The surface this binder covers is one face of a helix together with the loops beside it, on a nucleotidyltransferase domain-containing protein from a Gammaproteobacteria bacterium. The helix mixes arginines with aromatic and other nonpolar side chains, while the loops offer both side chains and exposed backbone. The binder is a nanobody of 112 residues. Nothing here is measured at the bench: structures and binding outcomes alike are computed predictions.

Target sequence: MLGDAAMTKAMLDTMEERTANRETVDAATVRIMDAFVERLGKADLPEVQRVLLYGSRARGNWHEESDVDIAVVFRGEAPRAFPFGLLRRLSRIAHEAMWATGCAIYPSAKPVFEAQIKEPSTAGNAAFFESLATEGIEWTPRNG

Starting nanobody: EVQLVESGGGLVQAGGSLRLSCVASGISIKNDGLAWYRQPPGNERDWVATIRDDRTLYADSVKGRFTVSRDNAKNTLYLQMNSLEPEDTATYYCWDFERDIWGQGTLVTVSS

Modelled complex:
């Protein structure tokens, strides 16, 4: 049994494959994700661990007007109080990215926490976090 | 004093309709981008709809059922909600994203 501190090779290969698949994501989603991540990187936020694309745009069964579903993963466990401050800042960034990319598709961004992805059964919406863990495509900004 | 105040929430049967209002005071929303968000019990707050200029956009889960509009003379943003489902149960918030001002929310409960 491989230890919890080191992800299994199969899990790591799956994560690398999903990250590398941004080339198979449609062009509109790429533009919106890049615009969102660029603005996210300039924002005054707690340390962001990862940015995940999920939903129909990640699955490949999107239609032209589908949302771009984004999870912004923060370190640690979800706070007891609803993280309104994070949602507010992510929502602002999302709308700015929407305007910058032609105002036709909304980048729907949610704050999530590492613990919710690692242990979905402890979250109030376990099915959501389970789907995020299996479908999410990690997004890194393209240089240039 | 600048504020946004939501109203129109309540208990409604599945399949029913409600119209939410968001009245702005202390500012004019005429040229602003405005949005509706909702927070289901025990879950994250999610985007519902946005209106700016002559454009409206809707979350996939509400397309065809919800309509966002505004009445500039009344300085009011509306959300018409039709064909309501129990999954639409949430506190609904309006947001002026140009000014970064949120309302306090109005609760919608959809019973089966």
């Amino acid at each position: 049994m491989l230890g919890d501190a080191a992800m299994t090779k199969a899990m790591l290969d799956t994560m690398e494959e999903r990250t590398a698949n941004r080339e198979t994501v449609d062009a509109a989603t790429v533009r919106i994700m890049d615009a969102f991540v660029e603005r996210l990187g300039k924002a005054d936020l707690p340390e962001v661990q990862r940015v995940l694309l999920y939903g129909s745009r990640a699955r490949g069964n999107w239609h032209e007007e589908s949302d771009v579903d984004i999870a912004v993963v923060f370190r640690g466990e979800a706070p007891r109080a609803f993280p309104f401050g994070l949602l507010r800042r992510l929502s602002r960034i999302a709308h700015e990215a929407m305007w910058a990319t032609g105002c036709a598709i909304y980048p729907s961004a949610k704050p999530v926490f590492e613990a919710q992805i690692k242990e979905p059964s402890t979250a109030g919406n376990a099915a959501f976090f389970e789907s995020l863990a299996t479908e999410g495509i990690e997004w890194t900004p393209r240089n240039g | 004093e600048v504020q946004l105040v939501e109203s129109g929430g309540g208990l409604v049967q599945a399949g029913g309709s409600l119209r939410l209002s968001c009245v702005a005071s202390g500012i004019s929303i005429k040229n602003d981008g405005l949005a509706w968000y909702r927070q289901p019990p025990g879950n994250e707050r999610d985007w519902v709809a946005t209106i700016r200029d002559d454009r409206t956009l809707y979350a996939d889960s509400v397309k065809g059922r919800f309509t966002v509009s505004r009445d500039n003379a009344k300085n009011t943003l509306y959300l018409q909600m039709n064909s309501l489902e129990p999954e639409d149960t949430a506190t609904y918030y309006c947001w002026d994203f140009e000014r970064d001002i949120w309302g306090q929310g109005t609760l919608v409960t959809v019973s089966s």

Numbering runs sequentially along each chain and follows no antibody scheme. The nanobody meets the target with its framework and two of its loops, CDR2 and CDR3. Each variant is compared with the parent, meaning the best design so far, and only an improvement replaces it.

Under R55Y, the interface is predicted to become weaker. The binder's Arg55, in CDR2, hydrogen-bonds to the backbone of target Gly102 and Cys103 and rests against Cys103. A rigid tyrosine ring may fit this loop less well than a flexible arginine, but the variant has no reliable modelled pose to confirm that.

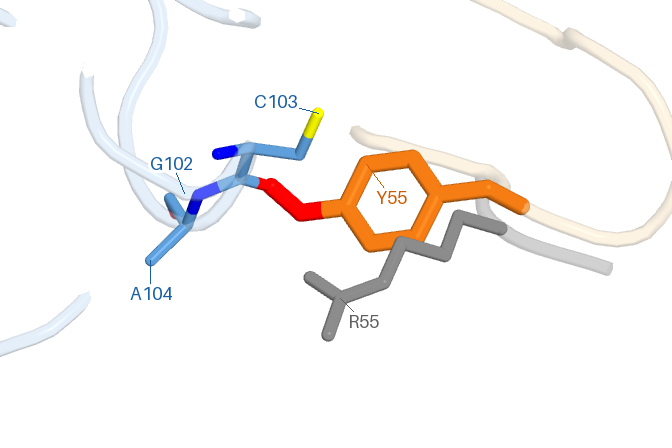
R55Y beside target Gly102, Cys103 and Ala104, with the old side chain gray, the new one orange and the target's residues blue. Throughout, dashed lines are the polar contacts of just the one model drawn; the text goes by what most predictions agree on, which may be fewer bonds.

Checked in silico, N31G looks like a wash. This CDR1 position makes no lasting contact with the target as either asparagine or glycine, so losing the side chain removes nothing obvious from the interface.

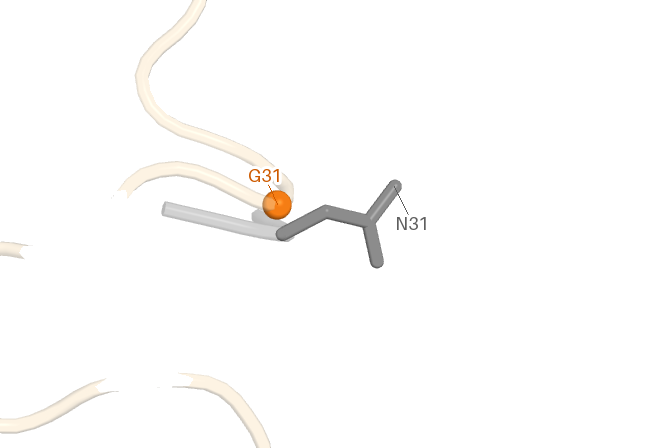
N31G, with no target residue close enough to draw.

Together, R52N and W95Y are predicted to render the binder less sticky toward the target. In the parent, Arg52 of CDR2 lies against target Trp99, and Trp95 of CDR3 against target Ser91 and His95. Both replacements are smaller and may cover the helix less fully. Their placement is uncertain, however, and the cost cannot be divided between them.

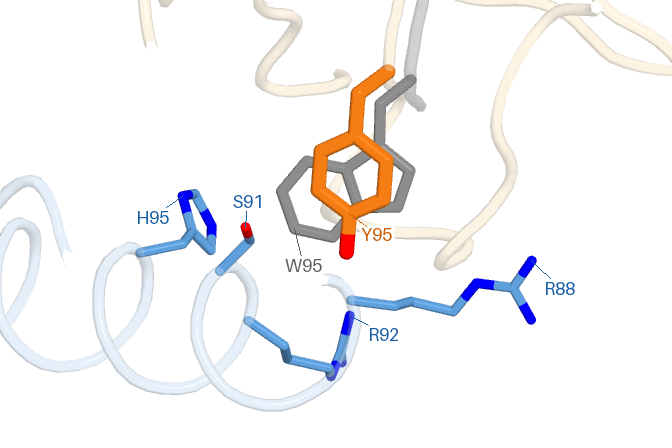
W95Y beside target Arg88, Ser91, Arg92 and His95.

If the binder undergoes T50Y and R52Y, its complex is expected to form less readily. The small Thr50 of CDR2 hydrogen-bonds to target His95, near where the binder's Arg52 meets target Trp99. Two bulky rings could crowd this part of the helix, though no dependable pose shows whether either does.

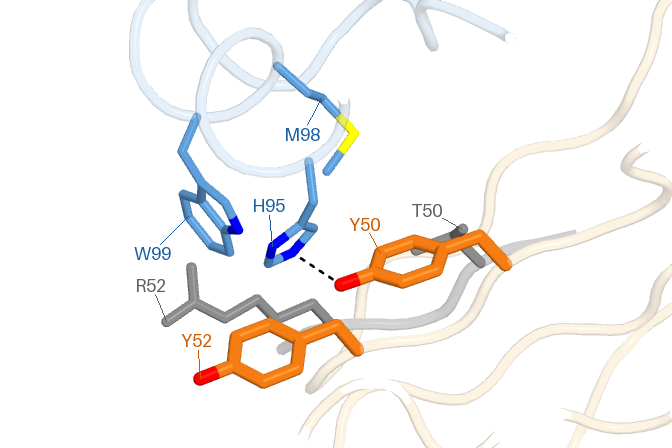
T50Y and R52Y beside target His95, Met98 and Trp99.

With R52I alone, the modelled interface becomes weaker. Arginine can lay its long chain and flat, charged tip against an aromatic ring such as that of target Trp99. Isoleucine is short, branched and uncharged. Its contacts cannot be assigned, but the result suggests that being nonpolar is not enough to replace arginine here.

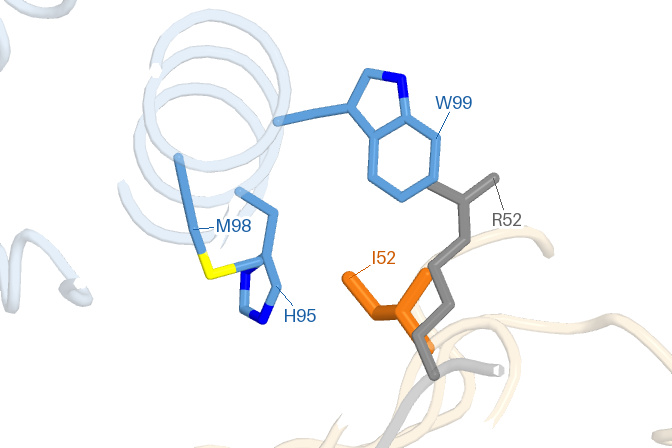
R52I beside target His95, Met98 and Trp99.

In silico, F97T looks like an upgrade. Phe97 of CDR3 leans on target His95 and hydrogen-bonds through its own backbone to target Arg92. Threonine keeps the His95 contact, though the hydrogen bond is absent from this model. Elsewhere, binder Thr50 now reaches target Trp99, while binder Arg45 leaves target Phe82 and Leu87, and binder Asp46 loses its salt bridge to target Lys110. This mixed exchange does not clearly explain the gain; perhaps a smaller residue lets CDR3 settle more comfortably. F97T is carried forward into the new parent.

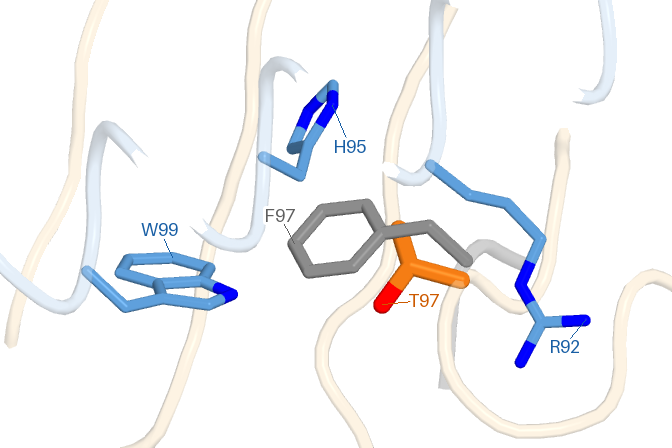
F97T beside target Arg92, His95 and Trp99.

W95H is predicted to render the binder far less sticky. The parent's Trp95 spreads across target Ser91, Arg92 and His95, in the middle of the helical face. Histidine is also aromatic, but smaller and more polar, and the variant cannot be placed with confidence. The likely lesson is that the breadth of the tryptophan ring matters.

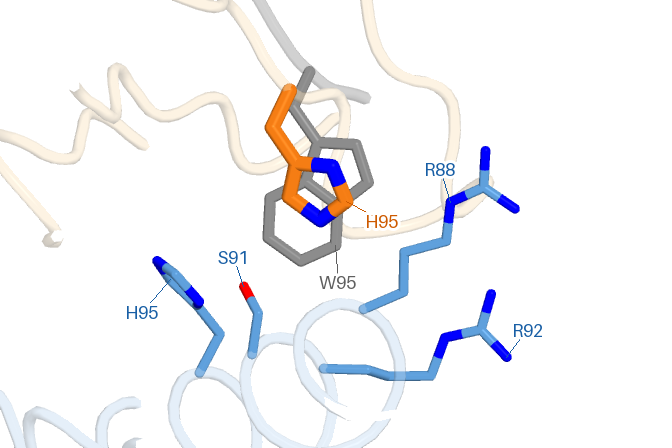
W95H beside target Arg88, Ser91, Arg92 and His95.

If the binder takes on R55G and D100E, the complex is predicted to form less readily. Glycine gives up the hold of Arg55 on target Gly102 and Cys103. In CDR3, the longer glutamate moves the salt bridge from target Arg88 to Arg92, and the backbone hydrogen bond to Arg88 disappears. Binder Arg45 and Asp46 recover their earlier contacts, but binder Tyr37, Thr50 and Trp102 lose their packing against target His95, Trp99 and Phe84, respectively. Either swap, or both, could be responsible.

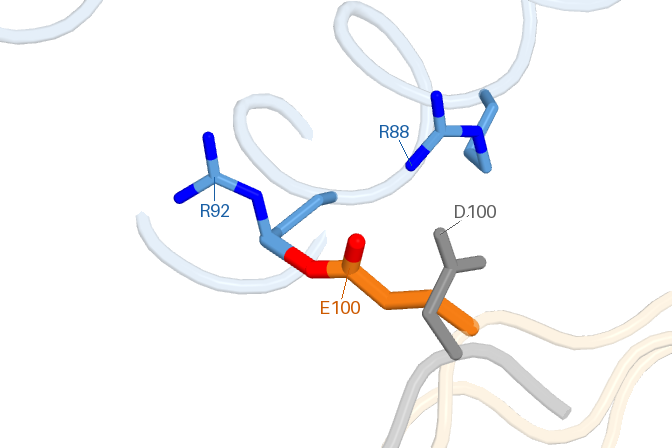
D100E beside target Arg88 and Arg92.

Under N31G and R55P, the predicted interface becomes far stronger. Binder position 31 still has no stable target contact, and Pro55 only grazes target Cys103, without arginine's hydrogen bond to Gly102. The added contacts lie in the framework, where Tyr37 packs against target Ser91 and Arg45 returns to target Phe82 and Leu87.

Proline restricts the backbone, so it may hold CDR2 in a shape that seats the whole binder better. That would fit the lack of any gain in the variants with tyrosine or glycine here. The neutral result for N31G alone also points toward proline, but it comes from an earlier parent, and R55P is not tested alone. Both swaps are carried forward.

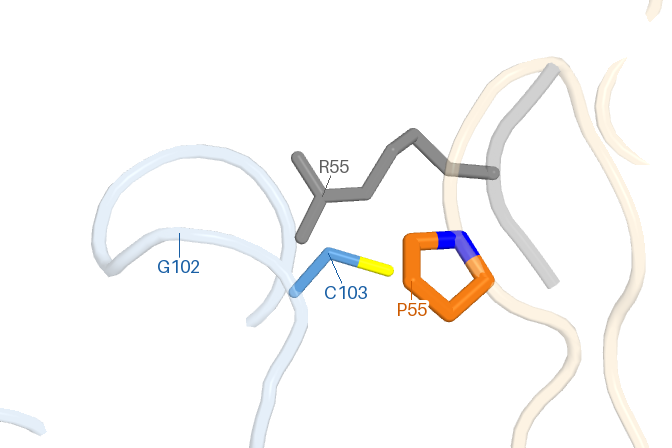
R55P beside target Gly102 and Cys103.

Checked computationally, K30S with R99K looks like a wash. The first swap removes a positive charge from CDR1, and the second exchanges one basic residue for another in CDR3. Neither position engages the target consistently, before or after, and the parent stays.

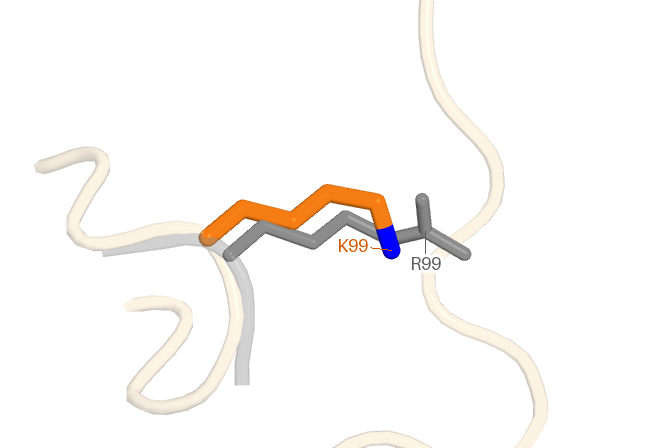
R99K, with no target residue near enough to show.

K30S by itself leaves the binder no more or less sticky in the prediction. Neither lysine nor serine finds a steady partner on the target, which agrees with the paired result.

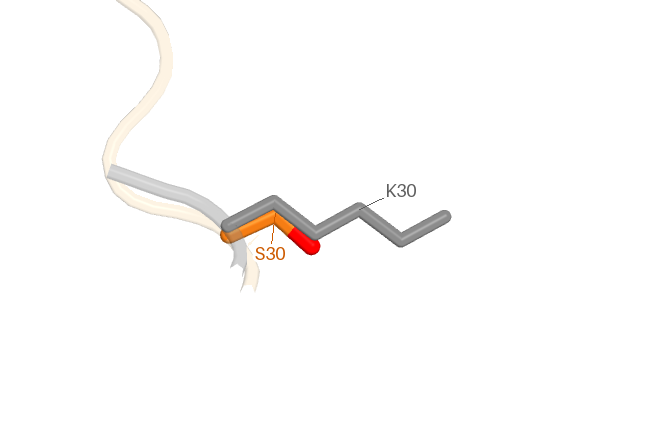
K30S, with no target residue within drawing range.

If the binder undergoes R52K and W95Y, its complex is expected to form far less readily. Both swaps look conservative, since one keeps a positive charge and the other an aromatic ring. Yet lysine lacks the flat tip that Arg52 can offer target Trp99, and tyrosine has less surface than Trp95 to lay over target Ser91, Arg92 and His95. Shape may matter more than chemical class, although there is no trustworthy pose and the two effects are not separated.

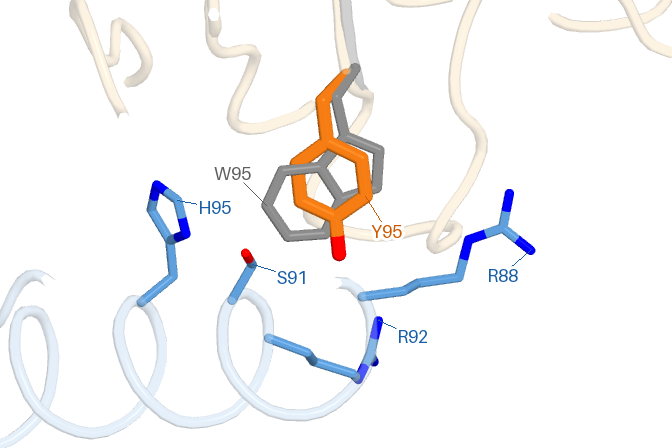
W95Y with target Arg88, Ser91, Arg92 and His95 around it.

Under T50E, the computed interface becomes far weaker. The parent's Thr50 both hydrogen-bonds to target His95 and packs against it. Glutamate can pair with histidine in principle, but it is longer, and its charge is costly to shield from water. With no reliable pose, the inference is that this spot suits a small, neutral residue, which also fits the earlier variant containing T50Y.

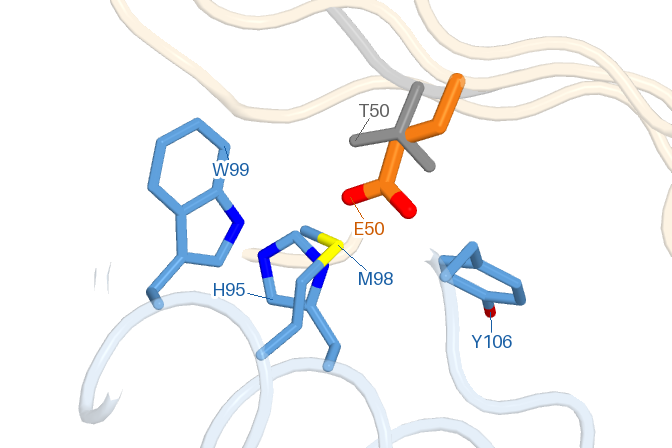
T50E beside target His95, Met98, Trp99 and Tyr106.

In silico, K30S with E98P comes out about even with the parent. Binder position 30 again has no lasting contact, and position 98 in CDR3 only brushes target Arg92, whether it is glutamate or proline. The loop appears to tolerate proline here without benefiting from it.

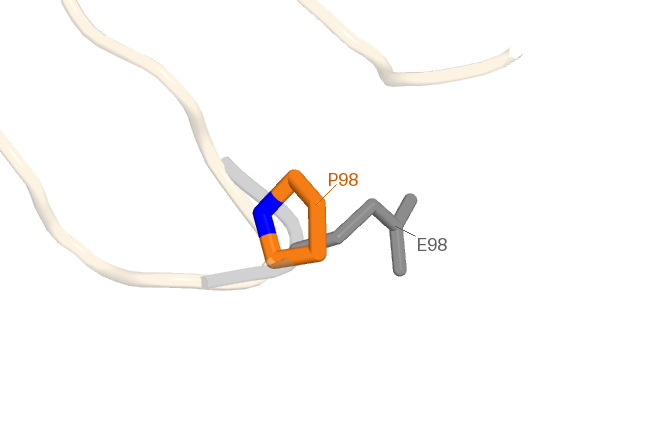
E98P, with no target residue close enough to draw.

R52K and L57A together are predicted to make the binder far less sticky. Leu57 of CDR2 nestles against target Met98, Cys103, Ala104 and Ile105, a nonpolar patch where the helix gives way to a loop. Alanine is probably too short to cover it, and lysine may also disturb the contact with target Trp99. The bound arrangement is uncertain, so neither swap can be singled out.

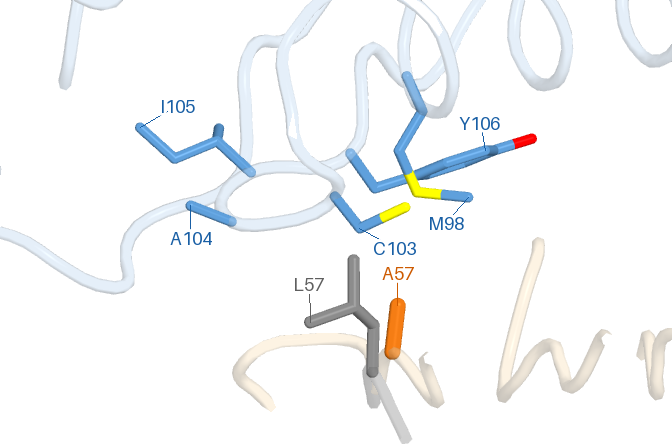
L57A beside target Met98, Cys103, Ala104, Ile105 and Tyr106.

With E98D, the complex is predicted to form less readily. Aspartate keeps the negative charge on a shorter side chain. It still skims target Arg92 and now skims target Trp99 as well. Such faint contacts do not explain the loss.

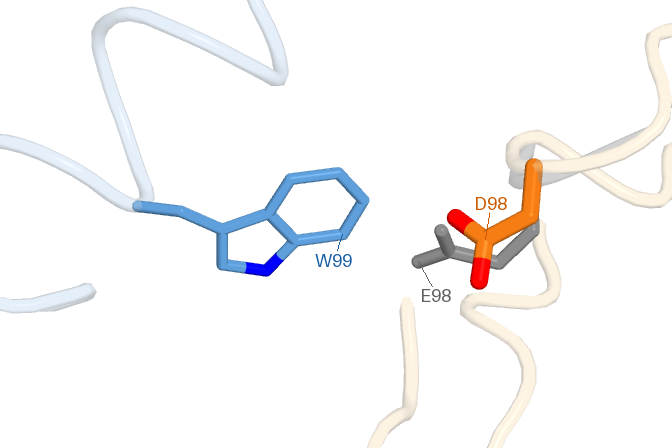
E98D beside target Trp99.

Under L57Q, the interface is predicted to become far weaker. Glutamine stays against target Met98 and adds a hydrogen bond to the backbone of target Cys103, but it loses leucine's packing against Cys103, Ala104 and Ile105. Binder Tyr37 also stops packing against target Ser91. A new hydrogen bond apparently cannot make up for leaving a nonpolar patch poorly covered.

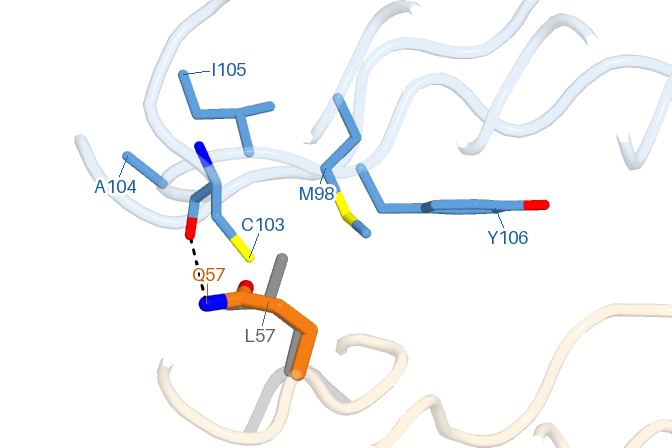
L57Q beside target Met98, Cys103, Ala104, Ile105 and Tyr106.

The best design overall carries N31G, R55P and F97T. It is predicted to bind far better than the starting nanobody, with moderate confidence in the modelled interface.

Final nanobody: EVQLVESGGGLVQAGGSLRLSCVASGISIKGDGLAWYRQPPGNERDWVATIRDDPTLYADSVKGRFTVSRDNAKNTLYLQMNSLEPEDTATYYCWDTERDIWGQGTLVTVSS

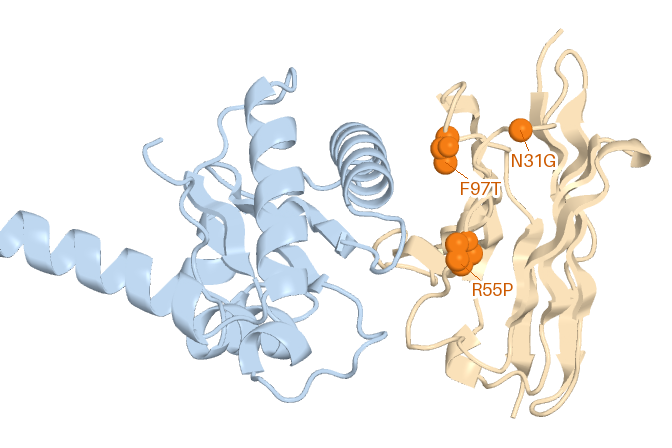
The whole final complex, with the target pale blue, the binder pale orange and the side chains that differ from the start as orange spheres.

The predictions favor a binder that fits closely over the target's helix and the nonpolar patch at its end. Single swaps give the clearest evidence at four binder positions. Position 95 favors a broad tryptophan over target Ser91, Arg92 and His95. Position 50 favors a small, neutral threonine that hydrogen-bonds to target His95. Position 57 favors a nonpolar leucine against target Met98 and the neighboring loop, and position 52 favors arginine against target Trp99.

Around this core, the predictions prefer threonine to phenylalanine at binder position 97, and they favor proline at 55, at least in company with Gly31. Binder Asp100 pairs with target Arg88. The framework also covers much of the site: Tyr37 and Trp47 meet target Tyr106, Arg45 and Trp102 meet target Phe84, and Asp46 pairs with target Lys110. These framework residues are never swapped, so their importance is inferred from the model alone.

The changes to avoid, by these predictions, are a smaller ring at binder position 95, a long charged side chain at 50, a polar one at 57, isoleucine at 52 and aspartate at 98. Paired swaps also cast doubt on a bulky ring at 50, alanine at 57 and the other replacements tried for Arg52. The swaps tried at positions 30, 31 and 99, which make no lasting contact with the target, appear to offer little on their own.